# Design review: a nanobody against a bacterial mannose-6-phosphate isomerase type II C-terminal domain-containing protein

Target sequence: MMQTTLRTETIERTQRPWGWYETISEVPGNKIKRIGVFPGQQLSLQKHHQRAEHWVVTEGIARVTLDDRQFDLKPGEYCDIAIGQVHRLANLTDGPVEIVEVQFGSYLGEDDIVRLQDDYGRN

Starting nanobody (VHH) sequence: DVQLVESGGGLVQPGGSLRLSCAASGRTISALSMGWFRQAPGKEREFIGAIIRGTGTVVYALSEYGRFTISRDNSKNTLYLQMNSLRPEDTAVYYCAALRLGRIDEPFSYDYWGQGTLVTVSS

A model of the two together, with the target as the first chain:
């Protein structure tokens, strides 16, 4: 029996101006990502037509926009994002923010995104 | 251990400009996240913007619509607030502050405050 030569595939981190994301798992019907947001940065205000999302904060204090609400989440806290719901993840701290995002839906392609801009007027 | 002194306030006509300075001592400002706040008569203290330690990323409150610019000069250990297109509603005492820990838009996250400088905008 050959001892398995473990083929390690590192999870690939995609860099973005606001931070990074990693796709942890993707199967039909769900996708799991880790998302990191650099201090003072934020993702676009966005919505999705065919997926819902669940966010769990794993590091830092995340500022979340859901439709007309804004609130903070600490490590272990979570929120749900319904299909079509406008949302944004932001880091208004001087430390790191990370979440685990679980996507659910019939279509999980990266092109299912409507970006509504940074509607808080700065950039 | 950090002492902050604002200057540059005064009386200005609507449409005018002012540059506020915040001289820091005790620590190098590049190692500090720092913010500008203001308090108008009869109002609560309002976040204007902050600069993140290290990177120098600047985050602004949405309500400013790009009229204000935060910058720093590390060689003079001084933080600046450039205010353009001033309006009577900008009349307030302006404060600089240095963050100890936490959210950059929350006054309670700031341990060190200047005494404030008054800006009056009227004809």
């Amino acid at each position: 029996m050959m001892q398995t030569t473990l083929r390690t595939e590192t999870i690939e981190r995609t860099q973005r101006p606001w931070g990074w994301y990693e796709t942890i798992s993707e199967v039909p019907g769900n996708k799991i990502k880790r998302i990191g947001v650099f201090p003072g940065q934020q993702l676009s205000l966005q919505k999705h037509h065919q997926r819902a999302e669940h966010w769990v904060v794993t590091e830092g204090i995340a500022r979340v926009t859901l439709d007309d609400r804004q609130f903070d989440l600490k490590p272990g806290e979570y929120c749900d994002i319904a299909i079509g719901q406008v949302h944004r993840l932001a880091n208004l701290t001087d430390g790191p923010v990370e979440i685990v995002e679980v996507q659910f839906g019939s279509y999980l392609g990266e092109d299912d995104i409507v970006r509504l801009q940074d509607d808080y007027g700065r950039n | 251990d950090v002492q902050l002194v604002e200057s540059g306030g005064g009386l200005v006509q609507p449409g005018g400009s002012l540059r506020l300075s915040c001289a820091a001592s005790g620590r190098t400002i590049s190692a500090l996240s720092m913010g500008w706040f203001r308090q108008a008569p009869g109002k609560e203290r309002e976040f204007i913007g902050a600069i993140i330690r290290g990177t120098g990323t600047v985050v602004y409150a949405l309500s400013e619509y790009g009229r204000f610019t935060i910058s720093r000069d590390n060689s003079k250990n001084t933080l600046y607030l450039q205010m353009n297109s001033l309006r009577p509603e900008d009349t307030a005492v302006y404060y600089c502050a240095a963050l100890r820990l936490g959210r950059i838009d929350e006054p309670f996250s700031y341990d060190y405050w200047g005494q404030g400088t008054l800006v009056t905008v009227s004809s």

All structures and binding changes here are computed predictions, with nothing measured. Numbering runs sequentially along each chain and follows no antibody scheme.

The site spans loops and strands of the target. In one loop, target D94 takes a hydrogen bond from binder S33 (CDR1) and a salt bridge from R53 (CDR2), with binder I52 and L99 resting against it. Binder I104 (CDR3) lies along target L92 and T93, while I52 and V59 reach target P39 and G40, respectively. On the strands, target D72 pairs with binder R103, and target R63 with binder D105. The starting design is the first incumbent, meaning the best design so far.

## 1. S33H/R103Y/I104H

The S33H/R103Y/I104H variant is predicted to engage the target far less strongly than the incumbent does. The edits remove the small hydroxyl that bonds to target D94, the charge that pairs with D72, and the aliphatic side chain against L92 and T93. No reliable bound arrangement emerges, and the loss cannot be assigned to one edit. None is kept.

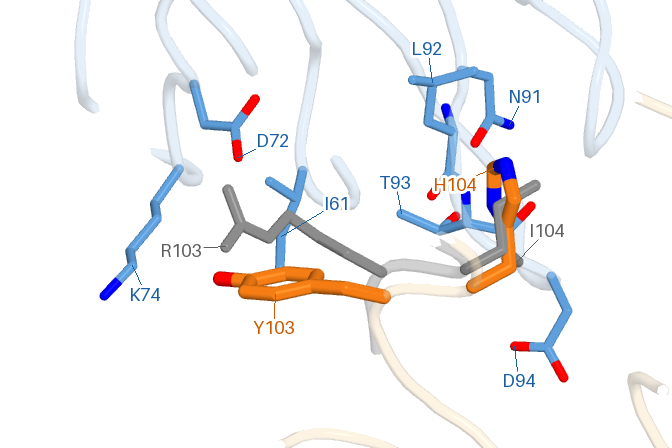
R103Y/I104H is overlaid on the incumbent's pose near target D72, L92 and T93, with old side chains gray, new ones orange and target residues blue. Here and below, any dashes link polar atoms that lie close in one sampled model; the text follows the consensus of the predictions, so the two can differ.

## 2. R103L

R103L sharply lowers predicted affinity and is dropped. Binder R103, in CDR3, forms a salt bridge with target D72 but also sits near the like-charged target R63. Leucine removes both charge interactions, and its own placement is uncertain. In this background, losing the partner for D72 probably outweighs any relief from repulsion.

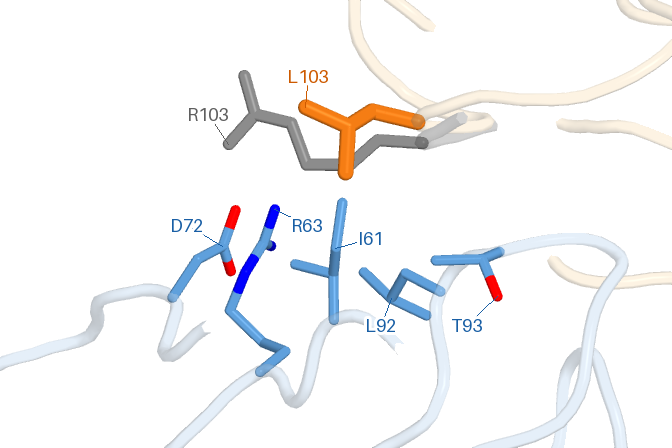
R103L is overlaid on the incumbent's pose beside target I61, R63 and D72.

## 3. R53K/D105I

Benchmarked against the incumbent, R53K/D105I ranks far lower for predicted binding. Both original residues form salt bridges, R53 with target D94 and D105 with target R63. Lysine keeps the charge with less reach and fewer hydrogen-bond donors, while isoleucine cannot form an ion pair. Either could matter, and there is no dependable complex to inspect. The incumbent stays.

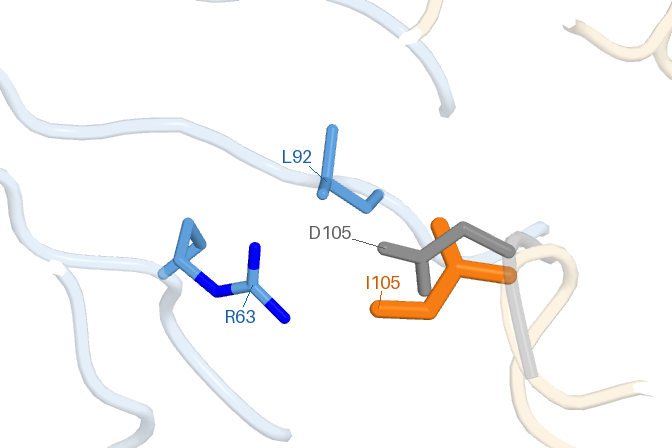
Binder edit D105I is shown with target R63 and L92.

## 4. L99I/G102Y/R103Y

Variant L99I/G102Y/R103Y is modelled as a severely compromised binder and is set aside. In the incumbent's CDR3, L99 rests on target D94, G102 grazes target L92 through D94, and R103 pairs with target D72. The new contacts are unresolved. Altered branching at 99, crowding at 102 and the lost charge are all plausible causes.

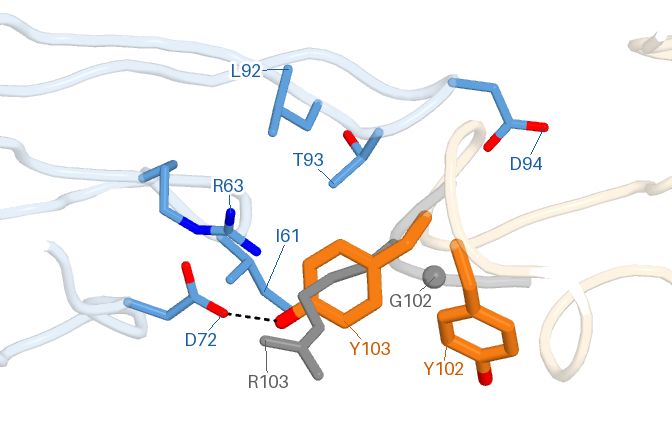
G102Y/R103Y is shown with target D72, L92, T93 and D94.

## 5. I52N/R53K/L99H

Computed affinity following I52N/R53K/L99H turns out much lower, so the incumbent holds. All three binder positions surround target D94, and I52 also touches target P39. The variant cannot be placed with confidence. Making two hydrophobic side chains polar while reshaping the cation may disrupt the fit around D94.

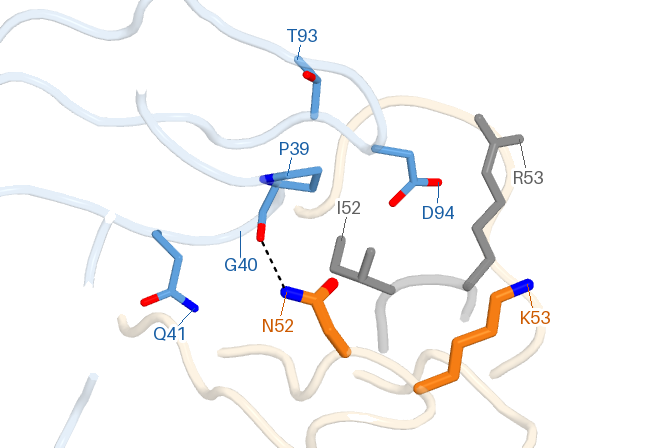
I52N/R53K is shown with target P39, G40 and D94.

## 6. G102Y/I104D/D105E

The G102Y/I104D/D105E variant is expected to bind far more weakly than the incumbent and is not kept. Binder I104 covers target L92 and T93 and shares a backbone hydrogen bond with L92. Aspartate could retain that bond but is a poor match for leucine's nonpolar surface. Tyrosine adds bulk beside the same loop, and glutamate lengthens the partner of target R63. Without a trustworthy pose, these remain possible explanations.

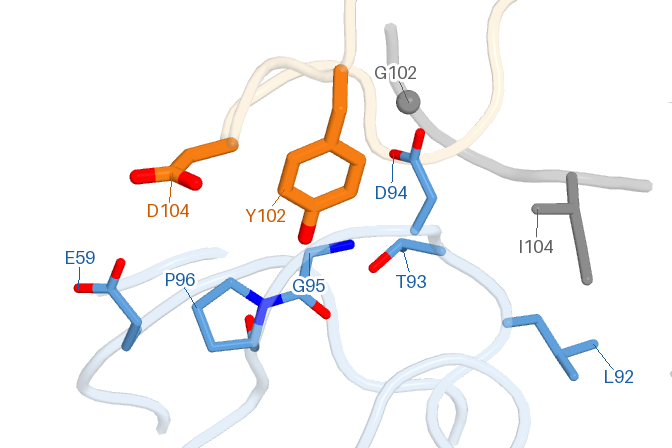
G102Y/I104D is overlaid on the incumbent's pose along target L92, T93 and D94.

## 7. E106R

E106R greatly reduces predicted affinity, leaving the incumbent in place. Binder E106, in CDR3, has no consistent target contact, and the variant has no well-defined binding mode, so contacts do not explain the loss. The charge reversal might disturb how this version of the loop sits.

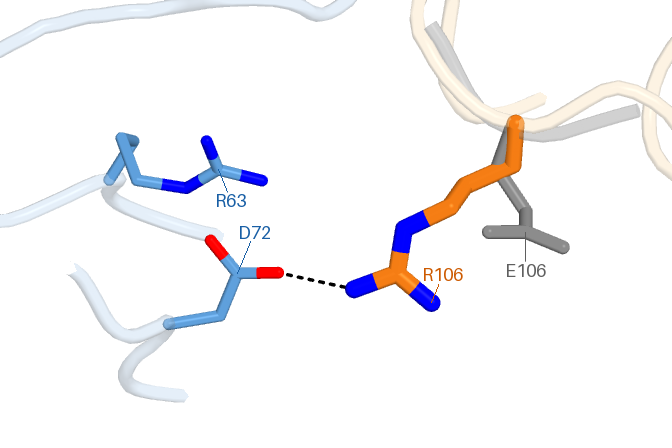
Binder edit E106R is shown with target R63 and D72.

## 8. L99R/I104P

Against the incumbent, L99R/I104P ranks far lower for modelled binding and is discarded. Arginine puts a long, charged side chain where leucine lies against target D94. Proline restricts the backbone and removes its amide hydrogen at the position that bonds to target L92. Either could upset CDR3, though the resulting geometry is uncertain.

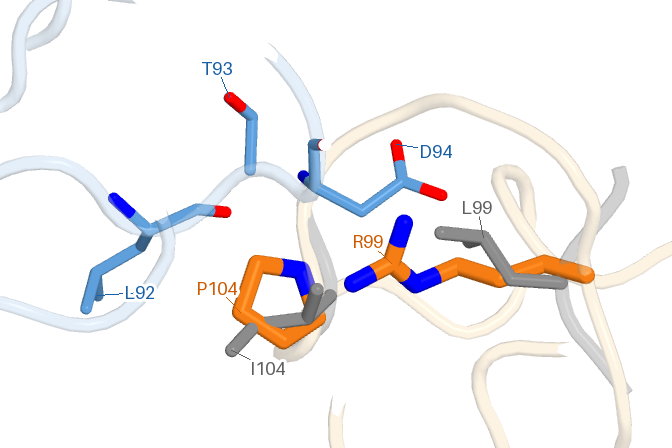
L99R/I104P is overlaid on the incumbent's pose near target L92, T93 and D94.

## 9. R103N

Variant R103N behaves in the prediction as a much poorer binder and is dropped. Asparagine is polar, but too short and uncharged to reproduce arginine's salt bridge with target D72, and no convincing complex forms. Together with R103L, this suggests that leaving D72 without a positive partner is costly.

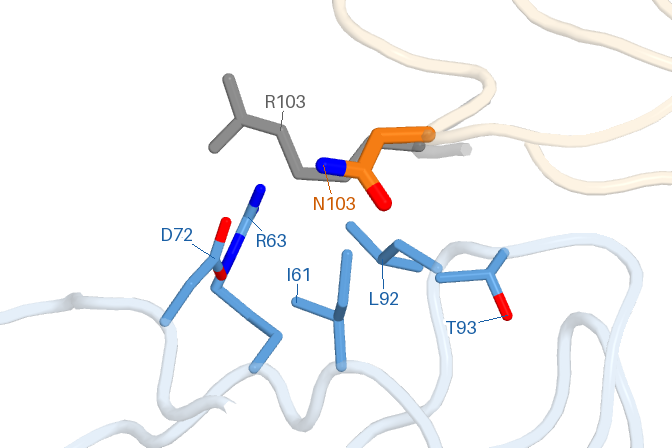
R103N is overlaid on the incumbent's pose beside target I61, R63 and D72.

## 10. I52M/L99N

Predicted affinity after I52M/L99N is far lower, and neither edit is kept. Flexible methionine replaces the branched side chain against target P39 and D94, while asparagine replaces another nonpolar neighbor of D94. Looser packing is a reasonable inference, although the new side chains cannot be located reliably.

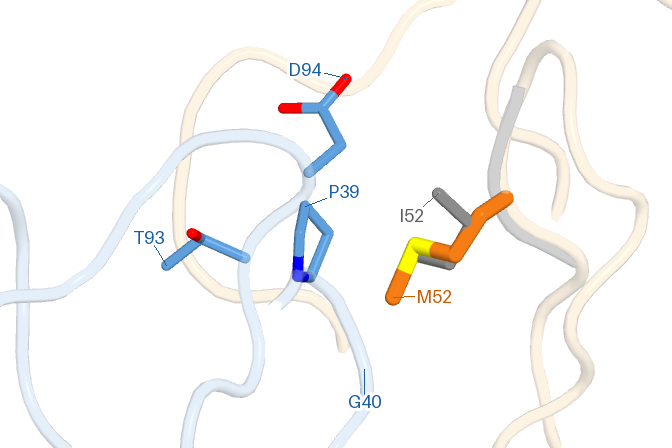
I52M is overlaid on the incumbent's pose near target P39, G40 and D94.

## 11. R103I/I104L

The R103I/I104L variant is computed to engage the target much less strongly than the incumbent, which stays. The edits remove the cation facing target D72 and shift the branching of the side chain on target L92 and T93. The pose is uncertain. Other replacements of R103 suffice for a large loss, so this says little about I104L.

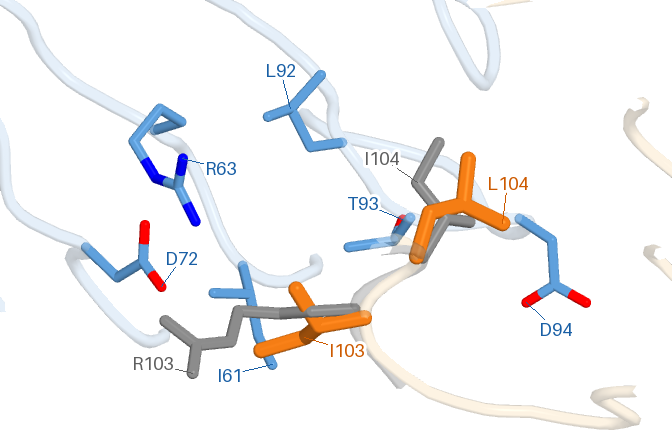
R103I/I104L is overlaid on the incumbent's pose near target D72, L92 and T93.

## 12. R53S

R53S cuts modelled affinity steeply and is not carried forward. Serine has neither the charge nor the length to replace the CDR2 salt bridge with target D94, and no credible alternative pose appears. As a single edit, it gives the most direct evidence that this pairing matters.

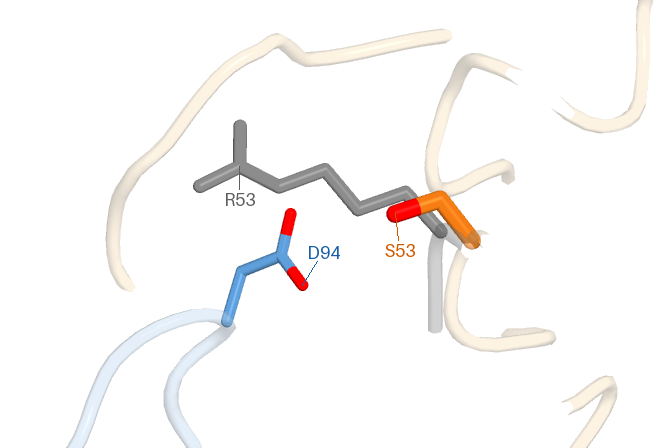
Binder edit R53S is shown with target D94.

## 13. R103L/I104L/S109D

Compared with the incumbent, R103L/I104L/S109D ranks far lower for predicted binding and is set aside. Target D72 again loses its arginine partner, and the side chain against target L92 changes shape. Binder S109, further along CDR3, makes no lasting target contact. With the variant's placement unresolved, the effect of its added negative charge is unknown.

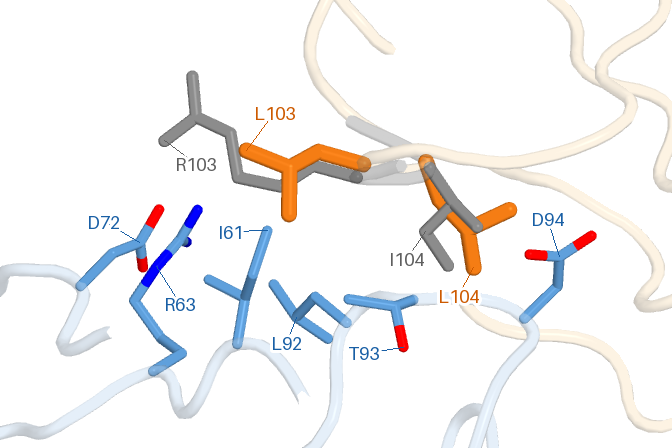
R103L/I104L is overlaid on the incumbent's pose near target I61, D72 and L92.

## 14. L101G/E106R

Variant L101G/E106R is modelled as an improved binder and becomes the incumbent. Neither original CDR3 residue touches the target consistently. Now G101 brushes target D94, and R106 sits near the like-charged target R63, contacts that hardly explain a gain. Binder R103 still pairs with target D72 and also rests against target I61.

Only L101G separates this design from variant 7, so glycine makes the difference when R106 is present, perhaps by letting the loop adopt a conformation that accommodates the arginine. L101G is untested without E106R.

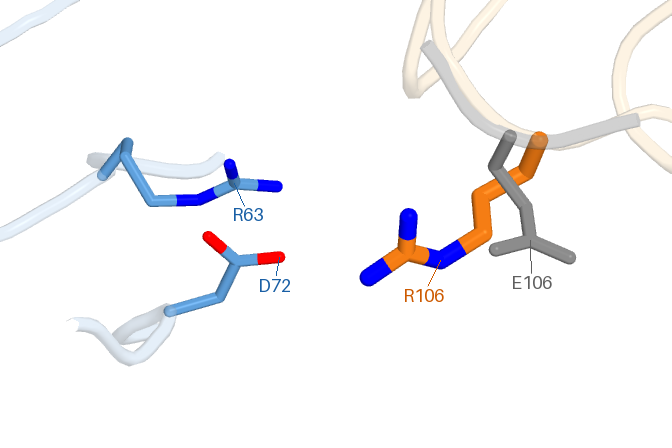
Binder edit E106R is shown beside target R63 and D72.

## 15. V59F/G102S

Expected affinity following V59F/G102S turns out far lower, so the L101G/E106R incumbent stands. Binder V59, in CDR2, lies against target G40, and binder G102 skims target L92 through D94. Both edits add volume close to a target loop, and serine also narrows the backbone's options. Crowding is plausible, but no firm pose confirms it or separates the edits.

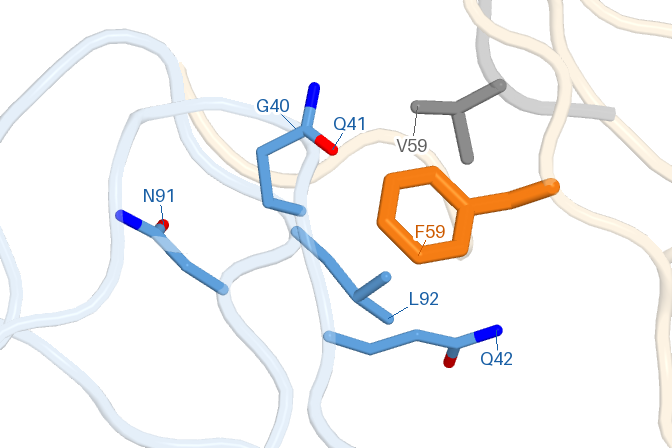
V59F is shown with target G40, Q41 and Q42.

## 16. R103I

The R103I variant is predicted to engage the target more strongly than the incumbent and replaces it. Isoleucine keeps the contact with target loop residue I61, a suitable nonpolar partner, but gives up the salt bridge to target D72. Binder R106 now forms that bridge.

This handover probably explains the contrast with earlier replacements of R103. Those variants all carry E106, which cannot supply the missing positive charge.

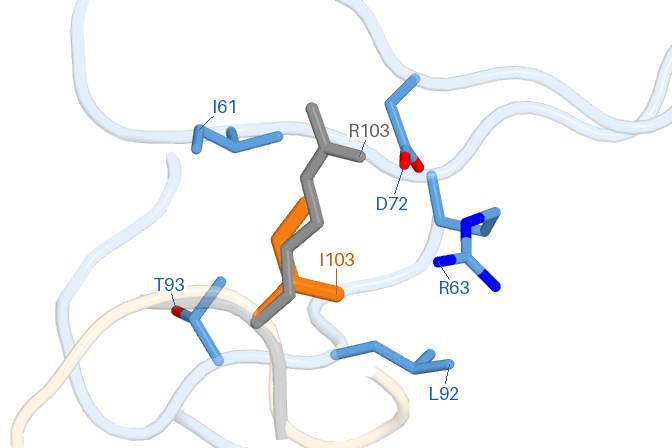
R103I is shown with target I61, R63 and D72.

## 17. L99F/I103L/I104V

L99F/I103L/I104V raises predicted affinity, and all three CDR3 edits are kept. Binder F99 retains the contact with target D94. L103 still touches target I61 and also reaches D72 and L92. The smaller V104 loses the contact with target T93 but keeps both the packing and the backbone hydrogen bond with L92. Broader packing at 103 may contribute, though no variant isolates it in this background.

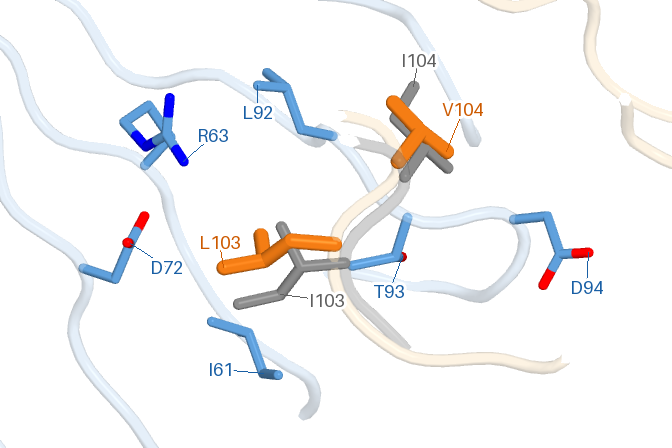
I103L/I104V is shown with target I61, D72, L92 and T93.

## The resulting design and what the target favors

Variant 17 is the overall best. It carries L99F/L101G/R103L/I104V/E106R relative to the start, ranks far higher for predicted binding, and has a confidently modelled interface.

Final sequence: DVQLVESGGGLVQPGGSLRLSCAASGRTISALSMGWFRQAPGKEREFIGAIIRGTGTVVYALSEYGRFTISRDNSKNTLYLQMNSLRPEDTAVYYCAAFRGGLVDRPFSYDYWGQGTLVTVSS

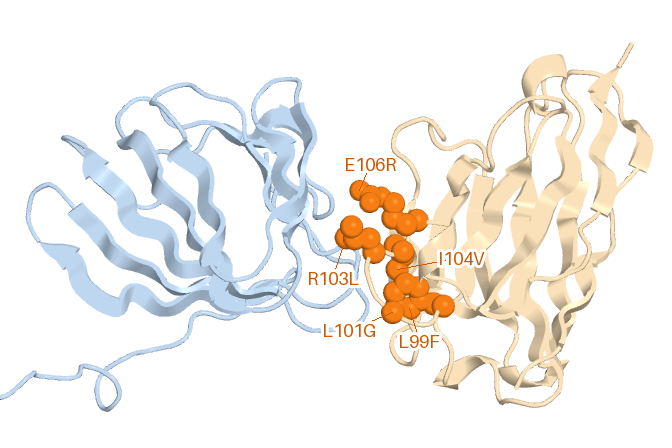
The whole final complex shows the target in pale blue and the binder in pale orange, with side chains that differ from the start as orange spheres.

The predictions favor a binder that surrounds target D94 with a small hydrogen-bonding residue at 33, arginine at 53, and hydrophobic side chains at 52 and 99. Compact binder residues T57 and V59 cover target G40. A beta-branched aliphatic residue at 104 lies against target L92 and bonds to its backbone.

On the strands, the favored designs pair both target charges: binder D105 meets R63, and an arginine meets D72. With glycine at 101, that arginine can sit at 106 despite the nearby target R63. This frees binder position 103 for isoleucine or leucine against target I61.

The predictions argue against removing the charge at binder position 53, replacing R103 before target D72 has another partner available, and introducing R106 while L101 remains. Polar residues at 52 or 99, added bulk at 33, 59 or 102, and polar residues or proline at 104 also look unfavorable, though that evidence comes only from combined edits.